Reading the interface of a minibinder against an IrrE N-terminal-like domain

The starting design is an 81-residue minibinder with four helices and two strands, set against an IrrE N-terminal-like domain-containing protein from Gimesia sp.

Target sequence: MRKLDIGGHKYSVKFMDGEKTGEDNKYLFGMNNPRTCEIFLDEKLVTSRRNETFLHEVIHVILVNTGCDHDEGLIESLANGFHQLGVGEYLWKKVEK

Starting design: NLESDYYYEDENGHIVYRTPGWVEGMSGAERRRWLLRIAASRYRGLARLLESVADRDDDEARRLRAAVLSGLARAQAALNQ

The binder's third and fourth helices lie on a largely hydrophobic helical surface of the target that includes Ile62, Leu74, Phe82 and Tyr90. Its first helix and strands reach the target's loops around Glu23, Pro34 and His70. All structures and changes in binding here are predictions, not measurements.

Each variant is compared with the parent sequence, the best design so far. Mutations are always in the binder, and the residues they contact are the target's.

Q: What follows from tryptophan 22 to tyrosine and aspartate 58 to glutamate? Trp22 has no stable contact, while Asp58, in a loop, hydrogen-bonds to Tyr90 and pairs with Lys94.

A: The variant scores below the parent. Glu58 keeps both interactions and Tyr22 stays off the target. Binder Asn12 loses its hydrogen bond to Glu23, but the local contacts offer no explanation.

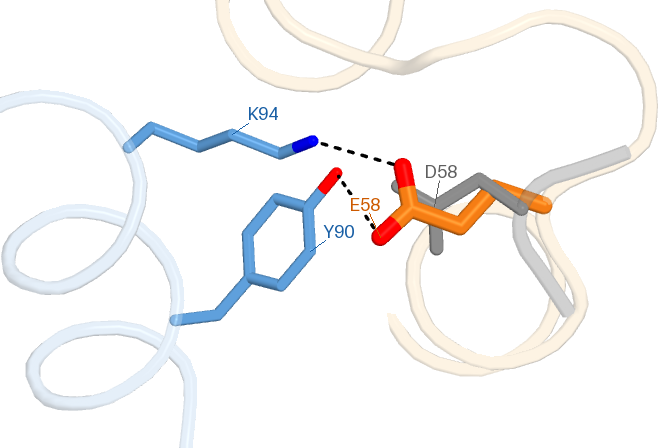
Aspartate 58 to glutamate near Tyr90 and Lys94, with the old side chain gray, the new one orange and target residues blue. Dashes in these pictures mark polar contacts in a single prediction; the text counts only contacts that most of the models share.

Q: How do arginine 18 to glutamate and leucine 64 to glutamine fare? Arg18's backbone hydrogen-bonds to His70, and Leu64, in the fourth helix, rests against Leu85, Gly86, Val87 and Tyr90.

A: Computed binding falls sharply, with no reliable placement of the binder. A polar amide may suit that greasy patch poorly, though the charge reversal could also matter.

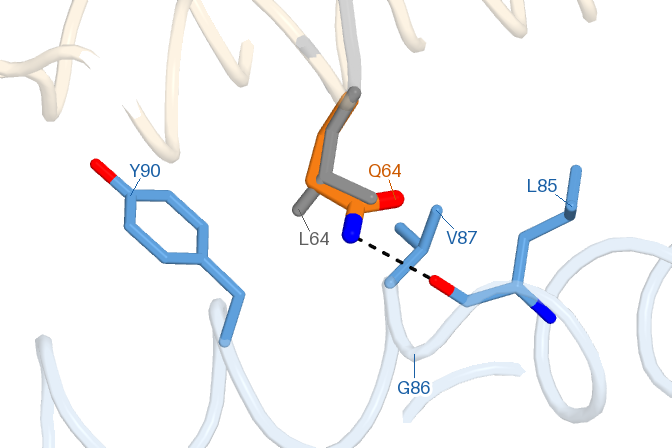
Leucine 64 to glutamine beside target Leu85, Val87 and Tyr90.

Q: What about tyrosine 6 to serine and glycine 45 to arginine? Tyr6, in the first helix, lies against Gly67 and His70; Gly45, in the third, grazes Ile62.

A: They are predicted to weaken binding. Ser6 makes only glancing contacts, and Arg45 meets Ile62 and Thr66 while binder Leu46 loses Ile62. Lost ring packing or crowding could be responsible.

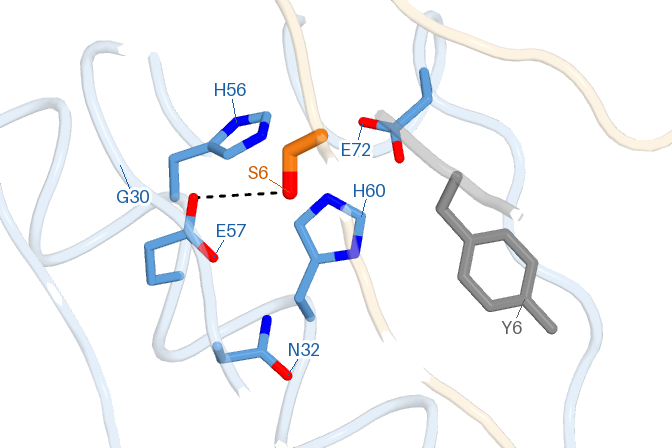
Tyrosine 6 to serine, superimposed near target Gly30, Glu57 and Glu72.

Q: Consider isoleucine 15 to tyrosine, isoleucine 38 to methionine, valine 53 to isoleucine and glutamate 60 to aspartate. The old residues touch, respectively, Pro34; Cys68 and Leu74; Tyr90 and Lys94; and Tyr90. What happens?

A: Computed binding goes down. Ile53 adds Leu4 and Asp60 keeps Tyr90, but Tyr15 moves to His56 and Met38 only brushes its neighbours. Looser packing there may outweigh the gain.

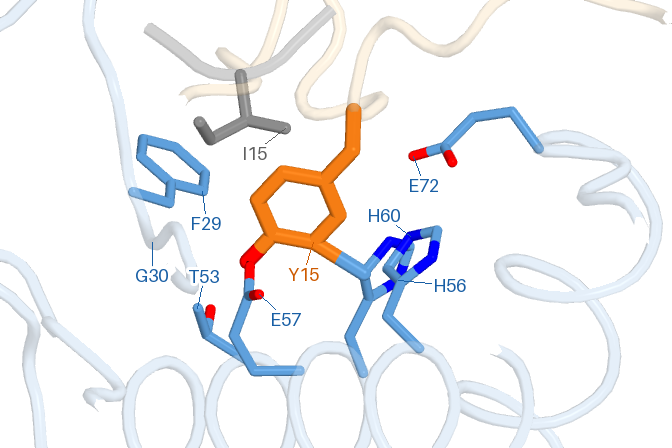
Isoleucine 15 to tyrosine, superimposed near target His56 and His60.

Q: What if isoleucine 15 to tyrosine joins aspartate 55 to glutamate, alanine 61 to phenylalanine and arginine 65 to leucine? Ile15 touches Pro34, Asp55 pairs with Lys94, Ala61 meets Tyr90, and Arg65 has no lasting partner.

A: This scores far below the parent. Phe61 keeps Tyr90 and Leu65 remains free, but Tyr15 makes little contact, the Lys94 salt bridge at 55 disappears, and binder Tyr17 loses its bond to Asn32. Both ends of the interface seem to loosen.

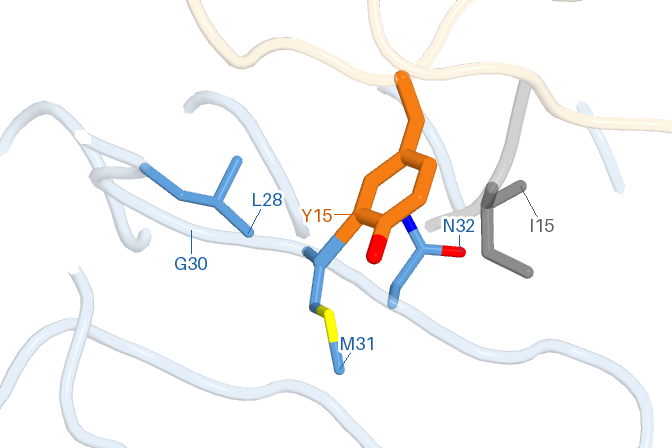
Isoleucine 15 to tyrosine, superimposed near target Leu28, Met31 and Asn32.

Q: Where do tyrosine 7 to glutamine and alanine 61 to threonine lead? Tyr7, on the first strand, covers Pro34 and Val64, and Ala61 sits against Tyr90.

A: Predicted binding drops steeply, and the binding mode is uncertain. Losing an aromatic cover for two nonpolar residues is a plausible cause, although threonine may contribute.

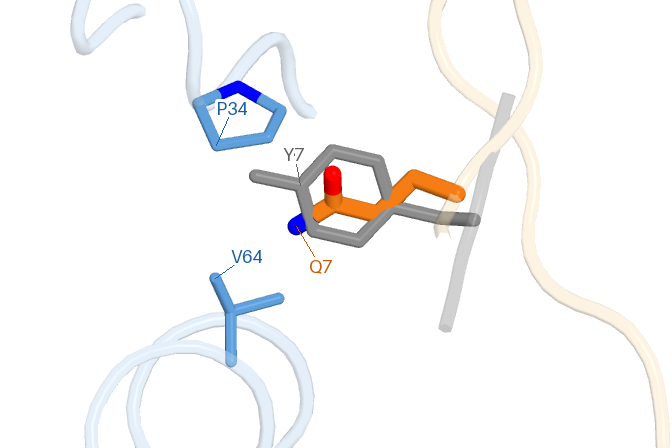
Tyrosine 7 to glutamine beside target Pro34 and Val64.

Q: Take leucine 2 to valine, proline 20 to histidine, tryptophan 34 to phenylalanine and aspartate 55 to glutamate. Leu2 touches Pro34 and Arg35, Pro20 touches His70, Trp34 has no regular partner, and Asp55 pairs with Lys94. What results?

A: The variant scores below the parent. Glu55 keeps the salt bridge, His20 shifts to Asp69, and neither Val2 nor Phe34 holds a contact. The shorter valine may give up useful packing.

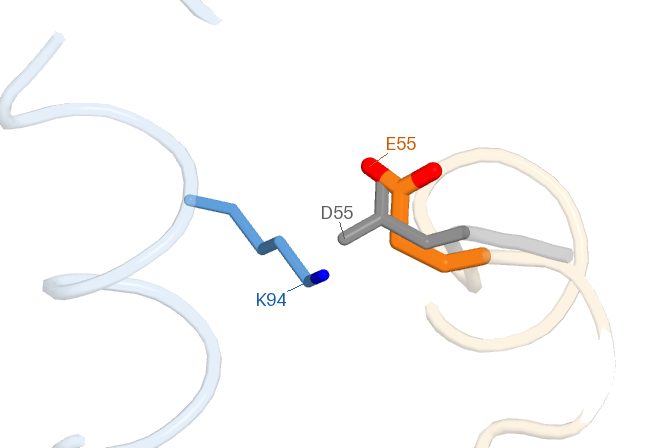
Aspartate 55 to glutamate beside target Lys94.

Q: What do arginine 31 to histidine and valine 53 to alanine do? At opposite ends of the third helix, Arg31 pairs with Asp71 and Val53 leans on Tyr90 and Lys94.

A: They are predicted to weaken binding greatly, leaving no dependable model of the complex. Histidine is shorter and mostly neutral, and alanine fills less space, so both ends may lose their hold.

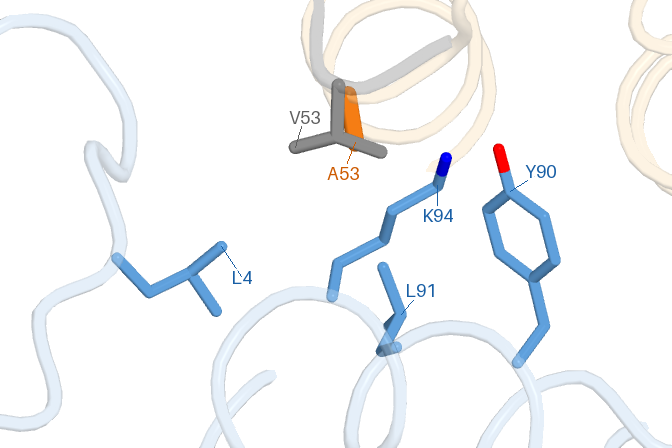
Valine 53 to alanine near target Tyr90 and Lys94.

Q: How about isoleucine 15 to tryptophan, isoleucine 38 to leucine, leucine 49 to valine and alanine 61 to glycine? These touch, respectively, Pro34; Cys68 and Leu74; Leu4 and Leu91; and Tyr90.

A: Computed binding is about level, and the parent stays. The binder shifts: Trp15 meets Gly30 and His56, Leu38 keeps its partners, Val49 touches Leu4 and Ile6, and Gly61 skims Tyr90. Gains and losses appear to cancel.

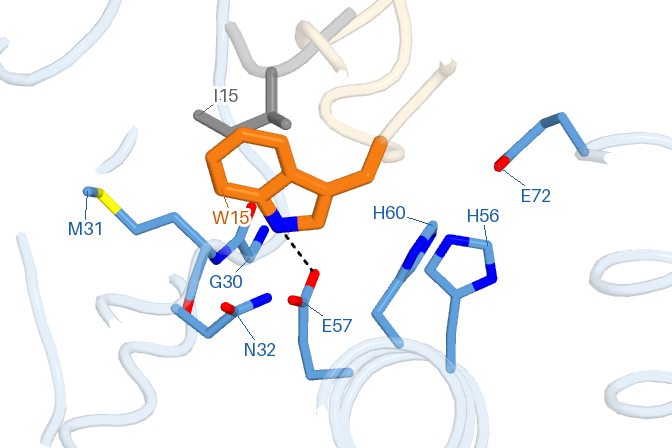
Isoleucine 15 to tryptophan, superimposed near target Gly30 and His56.

Q: What comes of tyrosine 17 to asparagine and leucine 49 to arginine? Tyr17, on the second strand, hydrogen-bonds to Asn32 and contacts His60 and Val64; Leu49 lies against Leu4 and Leu91.

A: The pair scores far below the parent, without a trustworthy pose. Asparagine lacks the ring's reach and arginine brings charge to a hydrophobic site; either could be enough.

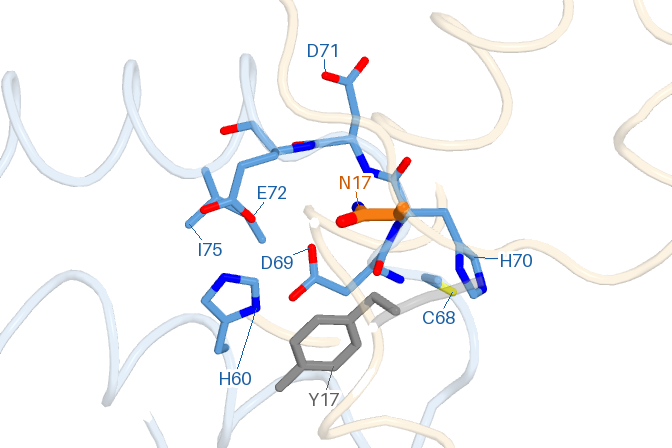
Tyrosine 17 to asparagine, superimposed near target His60, His70 and Glu72.

Q: And tyrosine 7 to arginine with valine 68 to methionine? Tyr7 covers Pro34 and Val64, while Val68, in the fourth helix, touches Phe82.

A: Computed binding declines. Met68 still meets Phe82, but Arg7 loses Pro34 and hardly reaches Val64, suggesting that a flexible charged chain replaces the ring poorly.

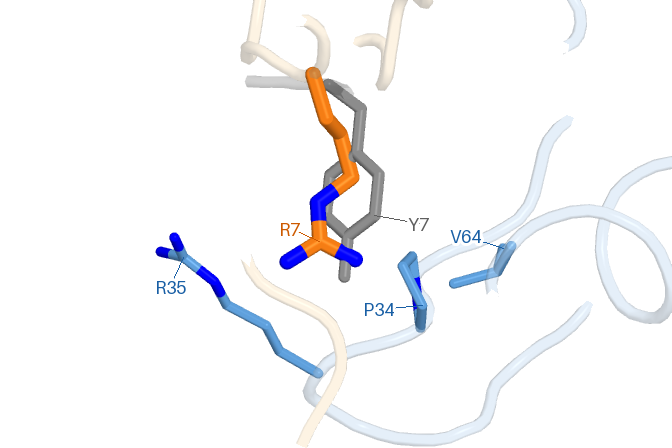
Tyrosine 7 to arginine near target Pro34, Arg35 and Val64.

Q: What happens with tyrosine 6 to serine and leucine 49 to serine? Tyr6 rests on Gly67 and His70, and Leu49 on Leu4 and Leu91.

A: Predicted binding is much weaker, and the binder finds no convincing position. Small polar side chains probably leave both patches uncovered.

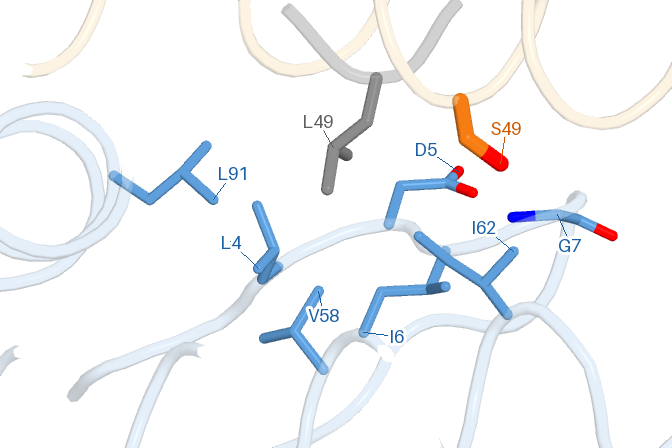
Leucine 49 to serine, superimposed near target Leu4, Ile6 and Leu91.

Q: How do serine 52 to proline and aspartate 55 to glutamate compare? Ser52, late in the third helix, brushes Asp5, and Asp55 pairs with Lys94.

A: They score far below the parent, with the pose unresolved. Glu55 can keep its salt bridge, as seen earlier, so suspicion falls on proline, which lacks the backbone NH a helix uses.

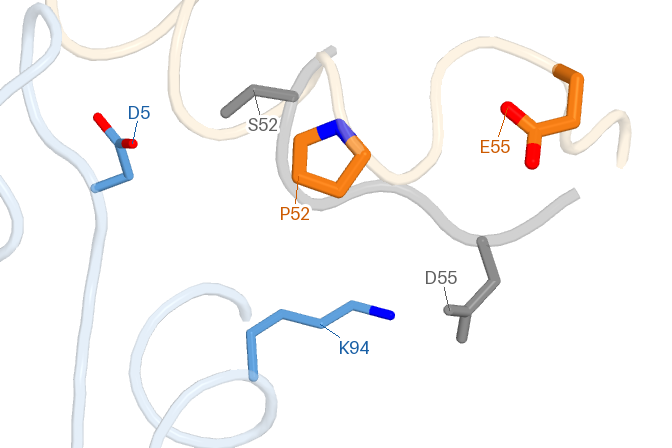
Serine 52 to proline and aspartate 55 to glutamate, superimposed near target Asp5 and Lys94.

Q: What of arginine 18 to glutamate with alanine 61 to valine? Arg18 bonds to His70 through its backbone, and Ala61 touches Tyr90.

A: Computed binding plunges, and no pose is credible. Both variants carrying Glu18 behave this way, perhaps because target Asp69 and Asp71 repel it, but it is never tested alone.

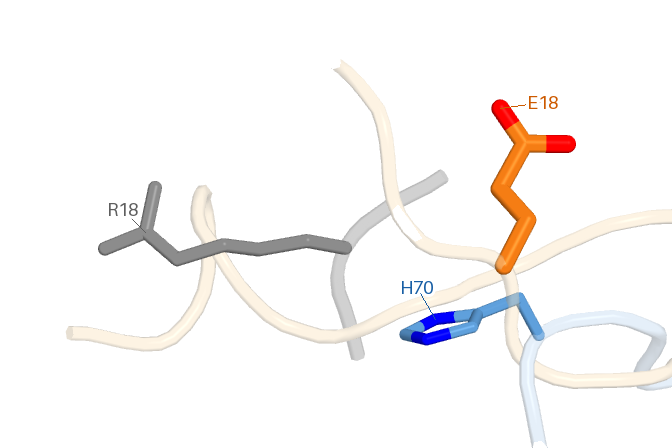
Arginine 18 to glutamate beside target His70.

Q: What follows tyrosine 7 to histidine and leucine 46 to valine? Tyr7 covers Pro34 and Val64; Leu46, in the third helix, reaches Ile62, Phe82 and Val87.

A: The variant is predicted to weaken binding. His7 merely grazes His70, and Val46 retains only Phe82. Both replacements seem too small to span their sites.

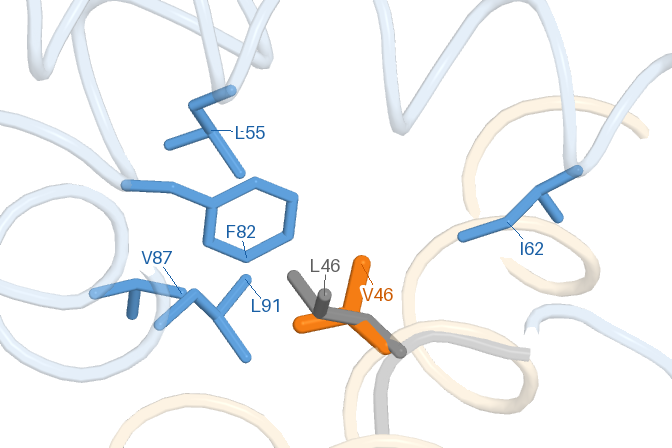
Leucine 46 to valine among target Ile62, Phe82 and Val87.

Q: How do arginine 42 to serine and aspartate 58 to glutamate fare? Arg42, in the third helix, lies among Ile59, Leu63, Leu74, Ile75 and Leu78 and pairs with Asp69. Asp58 holds Tyr90 and Lys94.

A: Computed binding rises greatly, and this becomes the parent sequence. Ser42 touches the hydrophobic patch only lightly, Glu58 keeps the same partners, and binder Tyr6 gains a hydrogen bond to Gly67's backbone and packing on Cys68 and Asp69. Since Glu58 also appeared in a lower-scoring variant, position 42 is the likelier cause. Burying a bulky charge may have cost more than its salt bridge repaid.

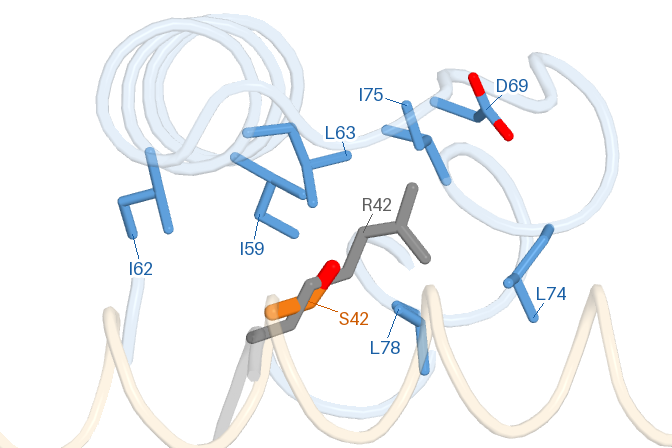
Arginine 42 to serine among target Ile59, Leu63, Asp69, Leu74 and Leu78.

Q: Consider histidine 14 to phenylalanine, serine 42 to alanine, alanine 61 to phenylalanine and glycine 71 to alanine. His14 bonds to Thr21's backbone and touches Met31, Ser42 skims the hydrophobic patch, Ala61 meets Tyr90, and Gly71 has no partner. What changes?

A: The variant scores about even, so the parent is kept. Phe14 packs on Thr21 and Met31 without the bond, Ala42 behaves like serine, Phe61 grazes Tyr90 and Ala71 grazes Phe82. Small size may matter more at 42 than the hydroxyl.

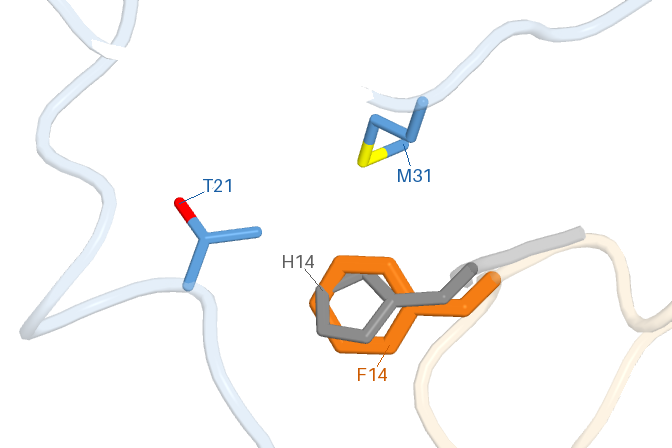
Histidine 14 to phenylalanine beside target Thr21 and Met31.

Q: What about aspartate 10 to asparagine, methionine 26 to leucine, arginine 65 to histidine and valine 68 to alanine? Asp10, on the first strand, sits near Glu23, Val68 touches Phe82, and the others have no stable contact.

A: This scores above the parent and replaces it. Asn10 hydrogen-bonds to Glu23, as binder His14 now does; Ala68 still meets Phe82, and Leu26 and His65 stay off the target. Trading repulsion for a hydrogen bond is a plausible reason, though no mutation is isolated.

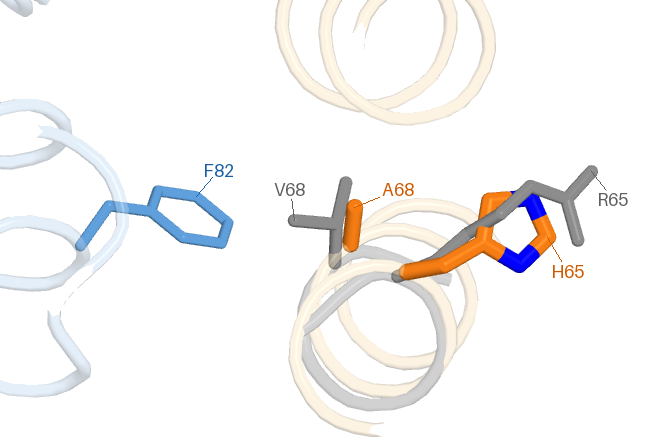
Valine 68 to alanine and arginine 65 to histidine, with target Phe82.

Q: What results from histidine 14, isoleucine 15 and valine 16 each to tyrosine, plus glutamate 58 to aspartate? His14 bonds to Glu23 and touches Thr21 and Met31, Ile15 touches Asn33 and Pro34, Val16 is free, and Glu58 holds Tyr90 and Lys94.

A: Computed binding is little changed, and the parent stands. Tyr15 adds a hydrogen bond to Arg35, Tyr16 meets Glu23, and Asp58 keeps its partners. However, position 14 and binder Asn12 lose their bonds to Glu23, which may offset the gains.

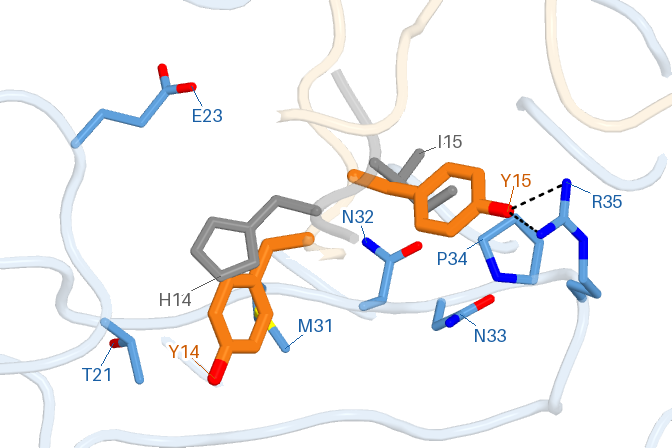
Histidine 14 and isoleucine 15 to tyrosine near target Thr21, Glu23, Pro34 and Arg35.

The best design carries Asn10, Leu26, Ser42, Glu58, His65 and Ala68. It scores far above the start, with a confidently predicted interface.

Final design: NLESDYYYENENGHIVYRTPGWVEGLSGAERRRWLLRIAASSYRGLARLLESVADRDEDEARRLHAAALSGLARAQAALNQ

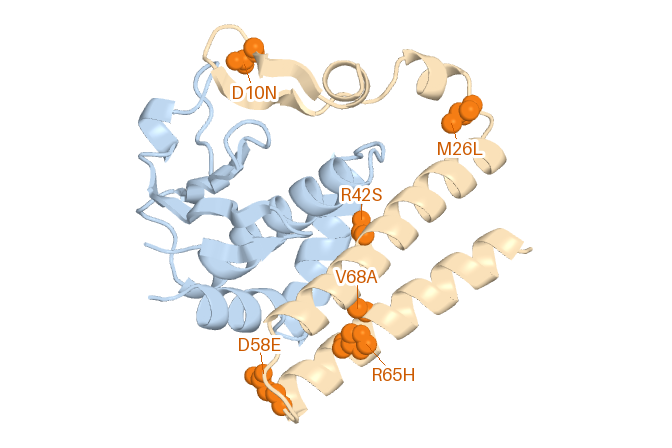
The final complex, target pale blue and binder pale orange, with side chains that differ from the start as orange spheres.

The predictions favor a hydrophobic face on the binder's third and fourth helices, with Ile38, Tyr43, Leu46, Leu49, Val53 and Leu64 covering the target's nonpolar surface, and a small residue at 42. They favor tyrosines at binder positions 6, 7 and 17, and neutral hydrogen-bond donors at 10, 12 and 14 facing target Glu23. At the edges, binder Arg31 pairs with target Asp71, and acids at 55 and 58 with target Lys94, either acid serving at 58. Because mutations come in groups, the cautions are inferences: avoid arginine at 42, polar residues at 49 and 64, acids at 10 and 18, and proline within the third helix.